The target is a DUF1508 domain-containing protein from Wenjunlia tyrosinilytica.

Target sequence: MYMISSDEVPRTRYRIDRLPNGAYQWRLTAQNGRVVAVSATSFAEFDACRDAFAGTRAEAEHLTVAVLHSTVRGGGWVWGARGSQGQLRAVSSRAYERHSTCRAAFERFQVLLSEFDPDSIV

Starting minibinder sequence: DNNELRLYTATMKAKNGKTYTATVLTDGKQVAAFVQEEGSDDSETAAAEMVSDKKAKVTAEIDGLINSVIVDLSKQ

Predicted structure:
């Protein structure tokens, strides 16, 4: 019998990544390893990024979404989510081919935030 | 003033020889970005920063190399 390491447990994961410019960004990854959402901004400090995710999670049920379409060839649908004070909190990590798929991706993000277990932070 | 979220794109020819679309979302105060290879459902995480009133620089590490492009926010 082979035991799976904790990094291989299939569940929603939250991570803080360092971007190419040295700033930090949080990301939420679904069970299948695909990124669902990233922080809308980057942060100079790790702790600021951590606190921003906590703030986003705290108002998960009150996020408002904008779904936008690029009219440029090769574009797609993207979403952005705002907190209760109008601040941009999170954005889609990719473009989607259909409006319905993009909106569903935001709704899934919102559900995953609501179900997020803070003890699972890695 | 206006906090409407707006979407901008530009073509980025990466150092790996492939072409990406860089996407910027902004409300005039905050700016976010990602880059996505043409025809791919996957994307790369990117840093975005304003370099002037109407230009954002998008930077992504692709195949271990730093790539960047300027996205013009004065165009629609």
């Amino acid at each position: 019998m082979y035991m799976i390491s904790s990094d291989e447990v299939p569940r929603t994961r939250y991570r803080i990544d360092r971007l190419p410019n040295g700033a930090y960004q949080w990301r939420l990854t679904a069970q299948n390893g695909r990124v669902v959402a990233v922080s809308a901004t980057s942060f100079a400090e790790f702790d600021a990024c951590r606190d921003a995710f906590a703030g986003t999670r705290a108002e998960a049920e009150h996020l408002t979404v904008a779904v936008l379409h690029s009219t440029v060839r090769g574009g797609g649908w993207v979403w952005g989510a705002r907190g209760s004070q109008g601040q941009l909190r999170a954005v889609s990590s990719r473009a989607y081919e259909r409006h319905s798929t993009c909106r569903a991706a935001f709704e899934r993000f919102q559900v995953l935030l609501s179900e997020f277990d803070p003890d699972s932070i890695v | 003033d206006n906090n409407e979220l707006r979407l901008y794109t530009a073509t980025m020819k990466a150092k790996n020889g492939k072409t990406y679309t860089a996407t910027v979302l902004t409300d005039g105060k905050q700016v976010a970005a990602f880059v996505q290879e043409e025809g791919s459902d996957d994307s790369e995480t990117a840093a975005a920063e304003m370099v002037s009133d109407k230009k954002a620089k998008v930077t992504a590490e692709i195949d271990g190399l730093i790539n960047s492009v300027i996205v013009d926010l004065s165009k629609q």

Every structure and every effect on binding described here comes from computation, not experiment.

The first step mutates binder Leu25 to Met and Ala32 to Glu. Leu25 rests against target Val78 and Val91, and Ala32 against target Ala40 and Val91. With these mutations included, the binder is predicted to underperform the starting design, which remains the current lead. Both new residues keep those partners, and Glu32 adds a hydrogen bond to target Gln25, but several nearby packing contacts disappear. A charge beside this nonpolar patch may cost more than the bond repays.

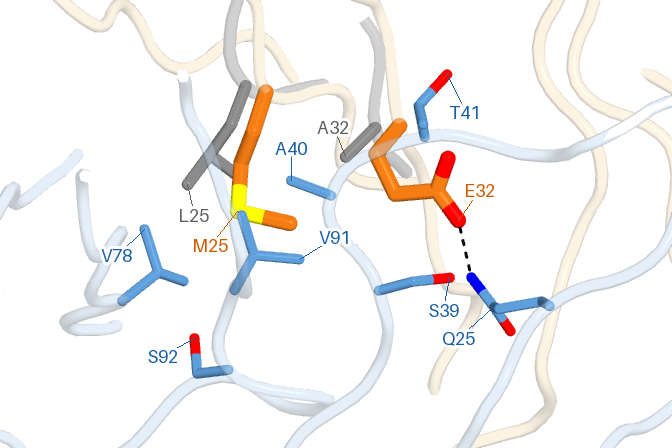
Ala32 to Glu and Leu25 to Met near target Gln25, Ala40, Val78 and Val91, with old side chains gray, new ones orange and target residues blue. These views use one predicted model apiece and draw its polar contacts as dashes; some don't hold up in repeat predictions, and the text doesn't count them.

The next step changes Asn3 to Gln and Leu25 to Lys. Asn3 touches target Arg82 and hydrogen-bonds to it through the backbone, while Leu25 covers the two target valines. In predicted binding, this pair falls far below the current lead. No reliable bound arrangement emerges, possibly because lysine brings a charge to a hydrophobic site.

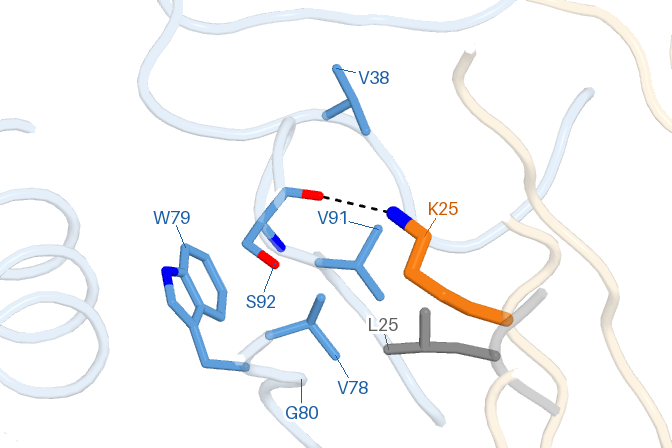
Leu25 to Lys near target Val78 and Val91.

Val31 to Phe comes with Gln36 to Ile. Val31 only grazes target Ala40 and Thr41, whereas Gln36 hydrogen-bonds to the backbone of target Ala95. If tested, this variant should come out behind the current lead. Phe31 remains peripheral, and Ile36 lies against target Arg94 and Ala95. Its side chain cannot form hydrogen bonds, which may explain the loss.

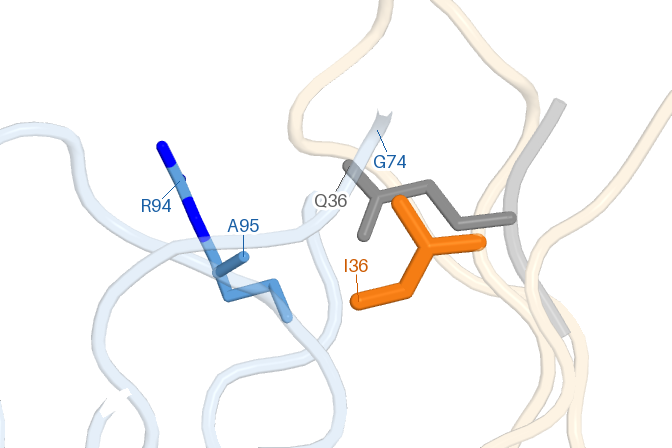
Gln36 to Ile near target Arg94 and Ala95.

Leu5 to Lys is paired with Glu61 to Leu. Leu5 nestles against target Leu68, Gly80 and Leu88, and Glu61 brushes target Pro20. The computed direction for binding is sharply downward. Lys5 trades its hydrophobic partners for target Ala66 and Arg82, while Leu61 stays marginal. Lost packing and repulsion between lysine and arginine are the likely causes.

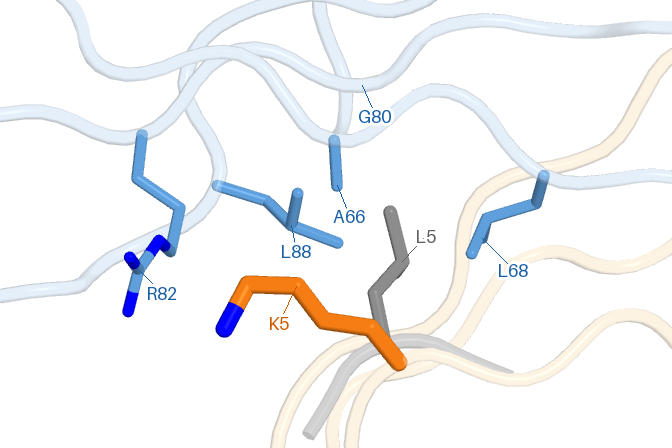
Leu5 to Lys near target Ala66, Leu68, Arg82 and Leu88.

Another step takes Glu38 to Met and Ser43 to Asp. Glu38 has no lasting contact, while Ser43 touches target Arg94 and hydrogen-bonds to the backbone of target Ser93. In the model, the binder appears no better or worse, and the current lead stays. Met38 skims target Gly74, and Asp43 touches Ser93 without the bond, suggesting that this bond is dispensable.

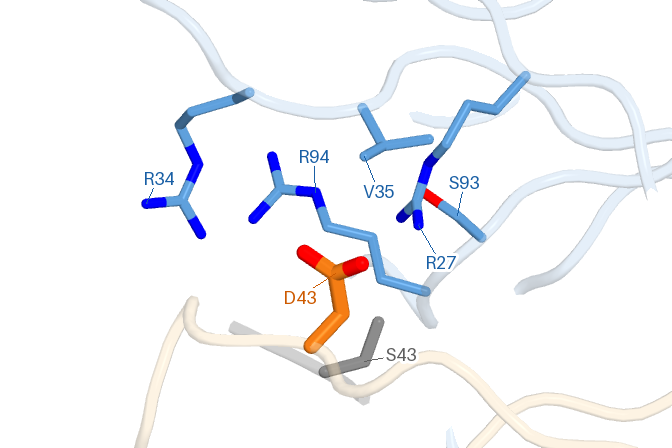
Ser43 to Asp near target Ser93 and Arg94.

Arg6 to Ala, Thr21 to Glu, Ala32 to Leu and Glu49 to Lys arrive together. Arg6 grazes target Leu68, Thr21 has no stable partner, Ala32 meets target Ala40 and Val91, and Glu49 brushes target Asn21. With this set, the binder is expected to trail the current lead badly. Leu32 keeps alanine's partners, Lys49 leaves Asn21, and binder Gln30 loses its hold on target Leu88. Leucine may crowd its site, though no single mutation can be blamed.

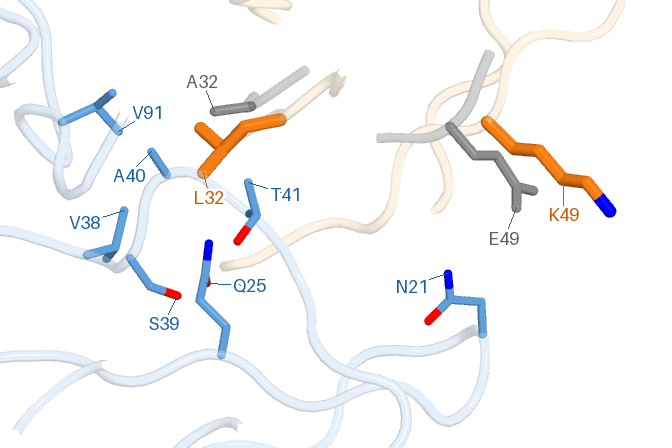
Ala32 to Leu and Glu49 to Lys near target Asn21, Ala40 and Val91.

Ala32 to Leu is next combined with Leu7 to Thr. Ala32 sits by target Ala40 and Val91, and Leu7 spans target Leu68, His69, Ser70 and Val78. The predicted standing is below the current lead. Leu32 again finds no new partner, and Thr7 misses His69. The smaller, more polar threonine probably covers this surface less well.

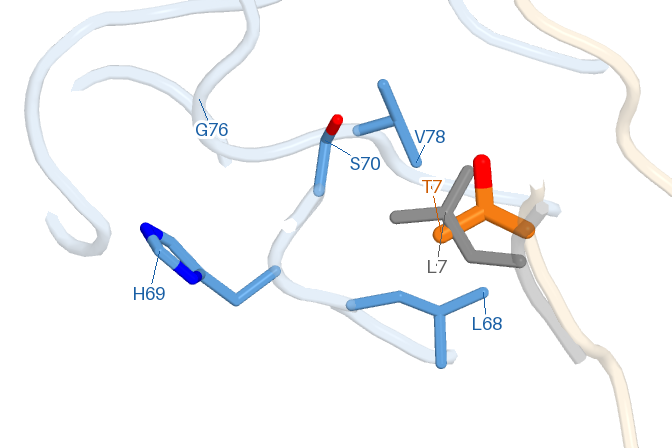
Leu7 to Thr near target Leu68, His69, Ser70 and Val78.

The following step mutates Leu5 to Trp and Thr21 to Leu. Leu5 contacts target Leu68, Gly80 and Leu88, while Thr21 has no steady partner. This design should finish behind the current lead. Yet Trp5 additionally reaches target Ala66, Ala81, Arg82 and Val91, and Leu21 meets target Gly74. The contacts do not explain the decline, a reminder that touching more need not mean fitting better.

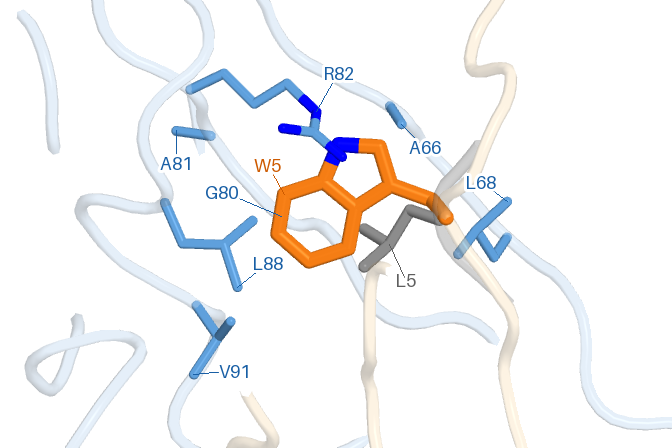
Leu5 to Trp near target Leu68, Arg82, Leu88 and Val91.

Leu7 to Tyr comes with Gln30 to Ile, Phe34 to Thr and Asp42 to Glu. On the target, Leu7 covers Val78 and Leu68 through Ser70, Gln30 engages Thr41 and Leu88, Phe34 covers Val78 and Ser93 through Ala95, and Asp42 grazes Arg34. Predicted binding drops steeply. The model finds no dependable placement, perhaps because several contact points change at once.

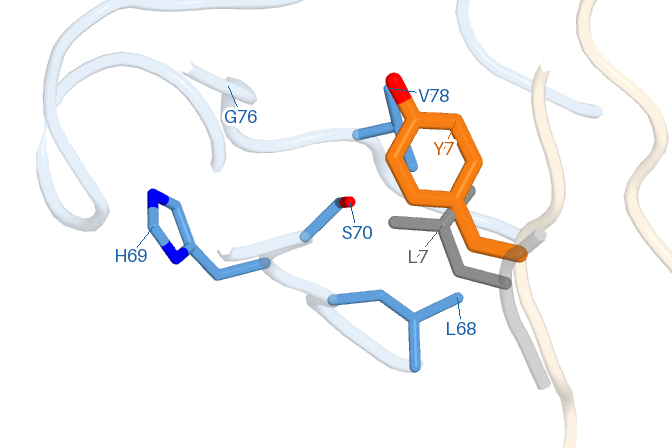
Leu7 to Tyr near target Leu68, Ser70 and Val78.

Leu5 to Met accompanies Gln30 to Met. Leu5 lies by target Leu68, Gly80 and Leu88, while Gln30 touches target Thr41 and Leu88 and hydrogen-bonds to the latter's backbone. The modelled binder appears worse than the current lead. Met5 swaps Leu68 for target Ala66 and Arg82, and Met30 retains only Thr41. Either the shifted packing or the missing bond could be responsible.

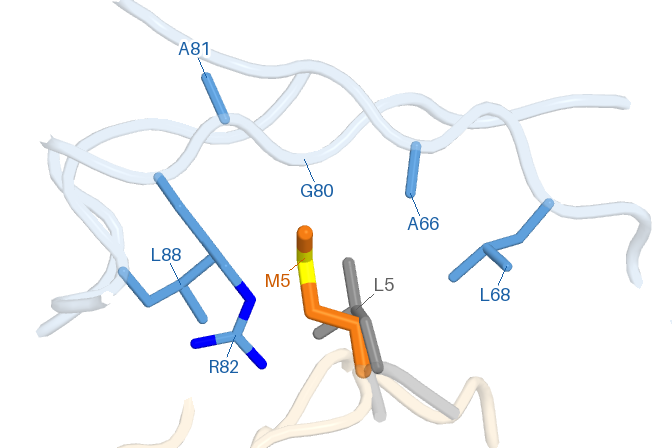
Leu5 to Met near target Ala66, Leu68, Arg82 and Leu88.

The next mutations are Asp1 to Ser and Ala32 to Val. Asp1 has no persistent contact, and Ala32 faces target Ala40 and Val91. With both included, the binder is predicted to outbind the current lead, and it takes that role. Ser1 stays free and Val32 keeps the same partners, although binder Gln30 releases target Leu88. Valine suits a strand and plausibly fills this space better than alanine, without leucine's length or glutamate's charge.

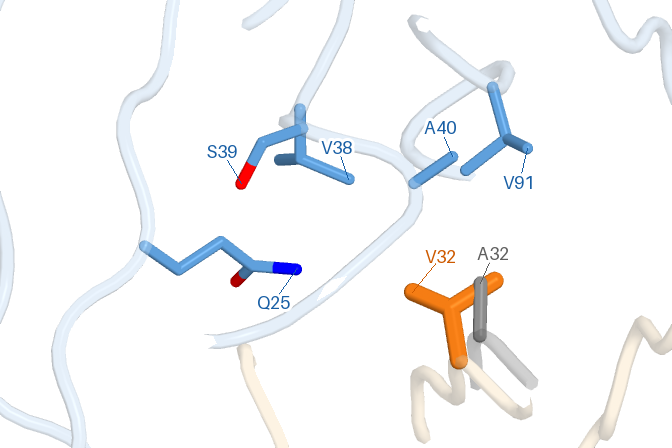
Ala32 to Val near target Ala40 and Val91.

On that background come Leu5 to Ile and Leu25 to Ile. Leu5 now touches target Leu68 and Leu88, and Leu25 touches target Val78 and Val91. The pair outperforms the current lead in the prediction and is carried forward. Ile5 adds target Arg82, and Ile25 keeps both valines. Binder Gln30 regains its bond to Leu88, while binder Asp27 exchanges a salt bridge with Arg82 for contact with Leu88. Branching nearer the backbone may improve the fit at either position.

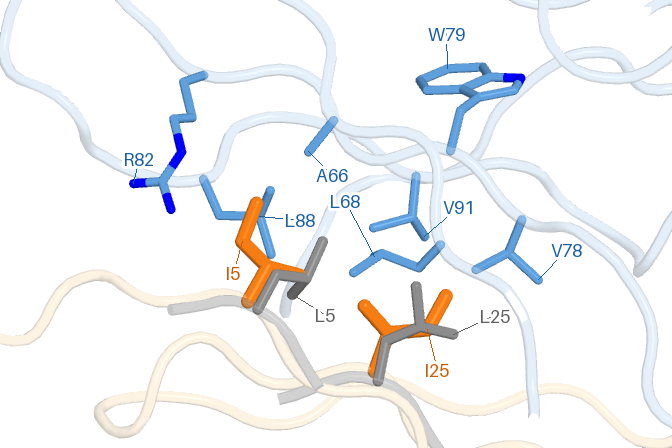
Leu5 to Ile and Leu25 to Ile near target Leu68, Val78, Arg82, Leu88 and Val91.

Ile5 to Leu and Val32 to Ala are then tried with Asp27 to Ala and Ala46 to Met. On the target, Ile5 touches Leu68, Arg82 and Leu88, Val32 touches Ala40 and Val91, Asp27 meets Leu88, and Ala46 grazes Leu19. This variant should land far behind the current lead. Leu5 and Ala27 keep the old contacts, but Ala32 misses Val91, and Met46 only skims target Gln25. Looser packing at position 32 may contribute, as may removing an acid near Arg82.

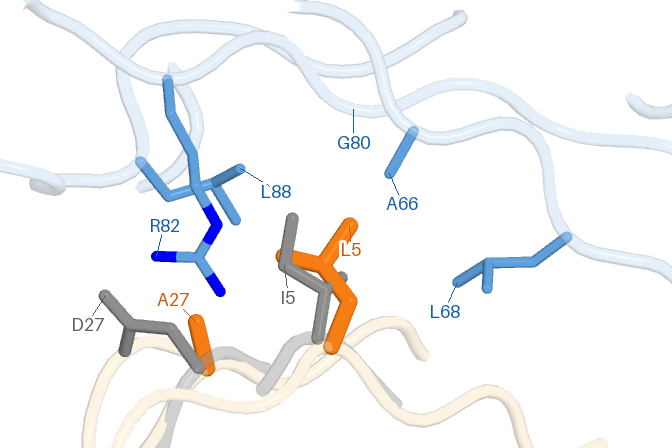
Ile5 to Leu and Asp27 to Ala near target Leu68, Arg82 and Leu88.

Another step combines Asp27 to Glu, Phe34 to Tyr, Ala47 to Ile and Glu49 to Met. On the target, Asp27 meets Leu88, Phe34 covers Val78 and Ser93 through Ala95, Ala47 touches Leu19 and Asn21, and Glu49 brushes Asn21. Computed binding heads strongly downward. Glu27 forms a salt bridge with target Arg82, and Ile47 adds target Pro20. Tyr34 hydrogen-bonds to the Arg94 backbone but loses Val78 and Ala95, while Met49 disengages. The larger side chains may disturb the fit.

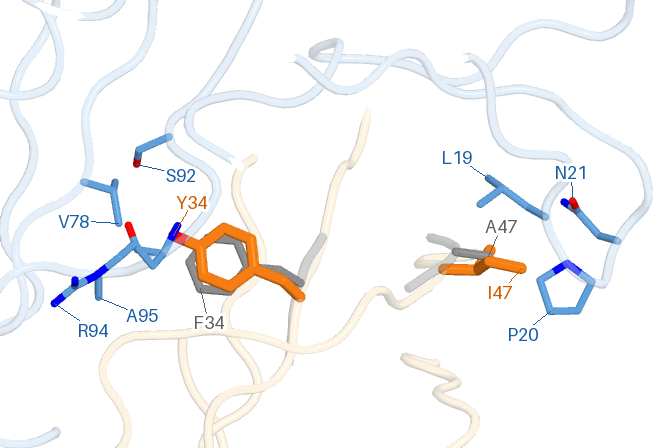
Phe34 to Tyr and Ala47 to Ile near target Leu19, Asn21, Val78 and Arg94.

Val32 to Ala is next paired with Lys57 to Glu. Val32 touches target Ala40 and Val91, and Lys57 has no steady partner. In the model, this leaves the binder weaker than the current lead. Glu57 makes no lasting contact either, and Ala32 again falls short of Val91, supporting the inference that valine fills this site better.

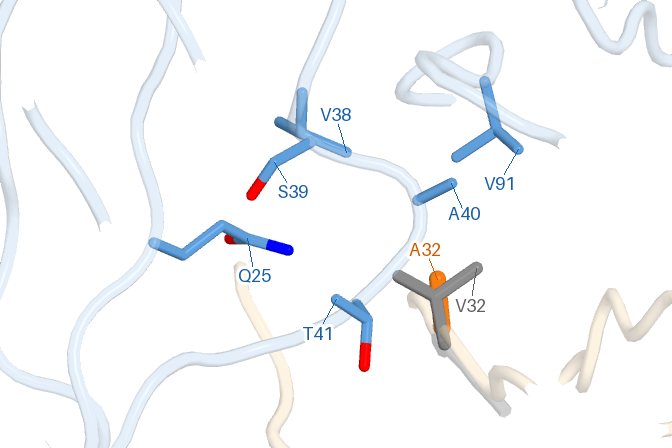
Val32 to Ala near target Ala40 and Val91.

Phe34 to Ile comes with Asn67 to Asp. Phe34 lies across target Val78 and Ser93 through Ala95, while Asn67 has no stable contact. The binder is expected to track the current lead closely, so neither mutation is kept. Asp67 stays unengaged, and Ile34 touches only Ser93 and Arg94. An aromatic ring seems optional here, and losing Val78 and Ala95 probably cannot alone explain the drop seen with tyrosine.

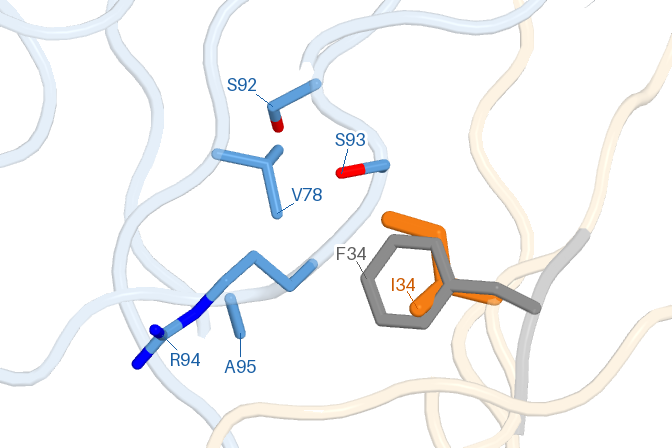
Phe34 to Ile near target Val78, Ser93, Arg94 and Ala95.

Leu7 to Pro joins Gln36 to Glu, Asp41 to Asn and Glu49 to Met. On the target, Leu7 covers Val78 and Leu68 through Ser70, Gln36 hydrogen-bonds to Ala95, the Asp41 backbone hydrogen-bonds to Arg94, and Glu49 grazes Asn21. The set is predicted to underperform the current lead. Glu36 keeps its bond, but Pro7 misses His69, Asn41 nearly leaves Arg94, and Met49 disengages. Proline lacks a backbone NH and may also distort the strand.

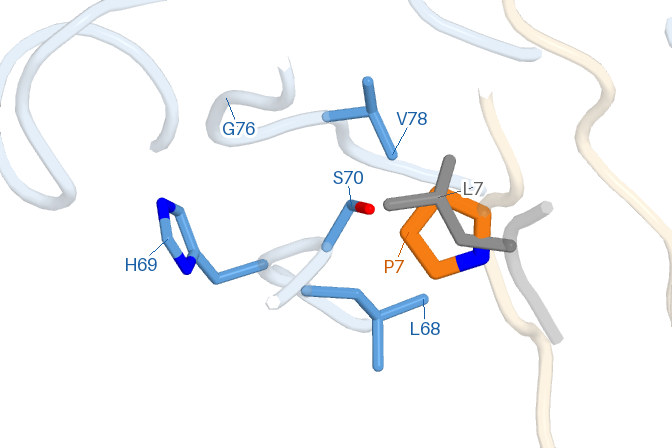
Leu7 to Pro near target Leu68, His69, Ser70 and Val78.

The next step makes Glu4 to Thr, Thr9 to Gln, Glu44 to Val and Glu49 to Asp. Glu4 brushes target Arg82, Thr9 grazes target Ser70 and Val72, Glu44 has no steady partner, and Glu49 skims target Asn21. If tested, this design should come out ahead of the current lead, and it replaces it. Thr4 and Val44 remain peripheral. Gln9 hydrogen-bonds to Ser70 and the backbone of target Gly75, while Asp49 hydrogen-bonds to Asn21. These polar side chains probably have the right reach, though their contributions are not separated.

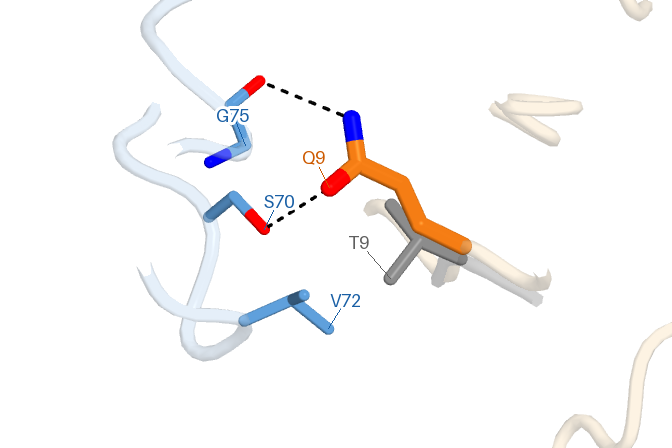
Thr9 to Gln near target Ser70, Val72 and Gly75.

The best design, predicted to bind far better than the start, carries Ser1, Thr4, Ile5, Gln9, Ile25, Val32, Val44 and Asp49: SNNTIRLYQATMKAKNGKTYTATVITDGKQVVAFVQEEGSDDSVTAAADMVSDKKAKVTAEIDGLINSVIVDLSKQ

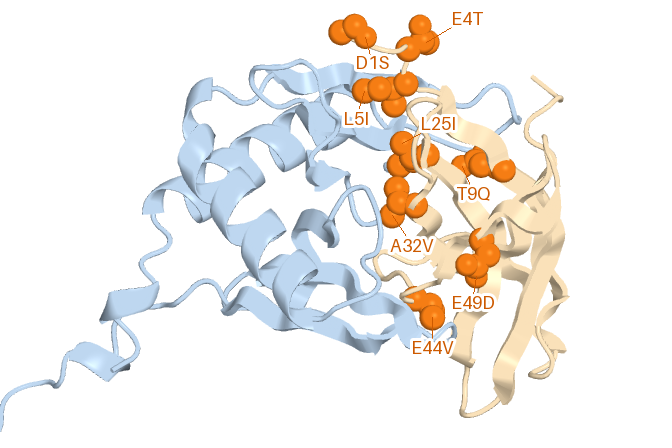
The whole final complex, with the target pale blue, the binder pale orange and side chains that differ from the start as orange spheres.

The predictions favor medium-sized, branched hydrophobic side chains at the heart of this interface: binder Ile5 against target Leu68 and Leu88, Leu7 against Leu68 and Val78, Ile25 against Val78 and Val91, and Val32 against Ala40 and Val91. Binder position 34 accepts Phe or Ile beside target Ser93 and Arg94.

Around this core, they favor polar partners: binder Gln9 for target Ser70 and Gly75, Asp49 for Asn21, Gln30 and Gln36 for the backbones of Leu88 and Ala95, and Asp41 and Asp42 for Arg94 and Arg34. Although mutations were always judged in groups, the predictions argue against charges at binder positions 5, 25 and 32, oversized residues at 5 and 32, shorter ones at 7, and nonpolar replacements for Gln30 and Gln36.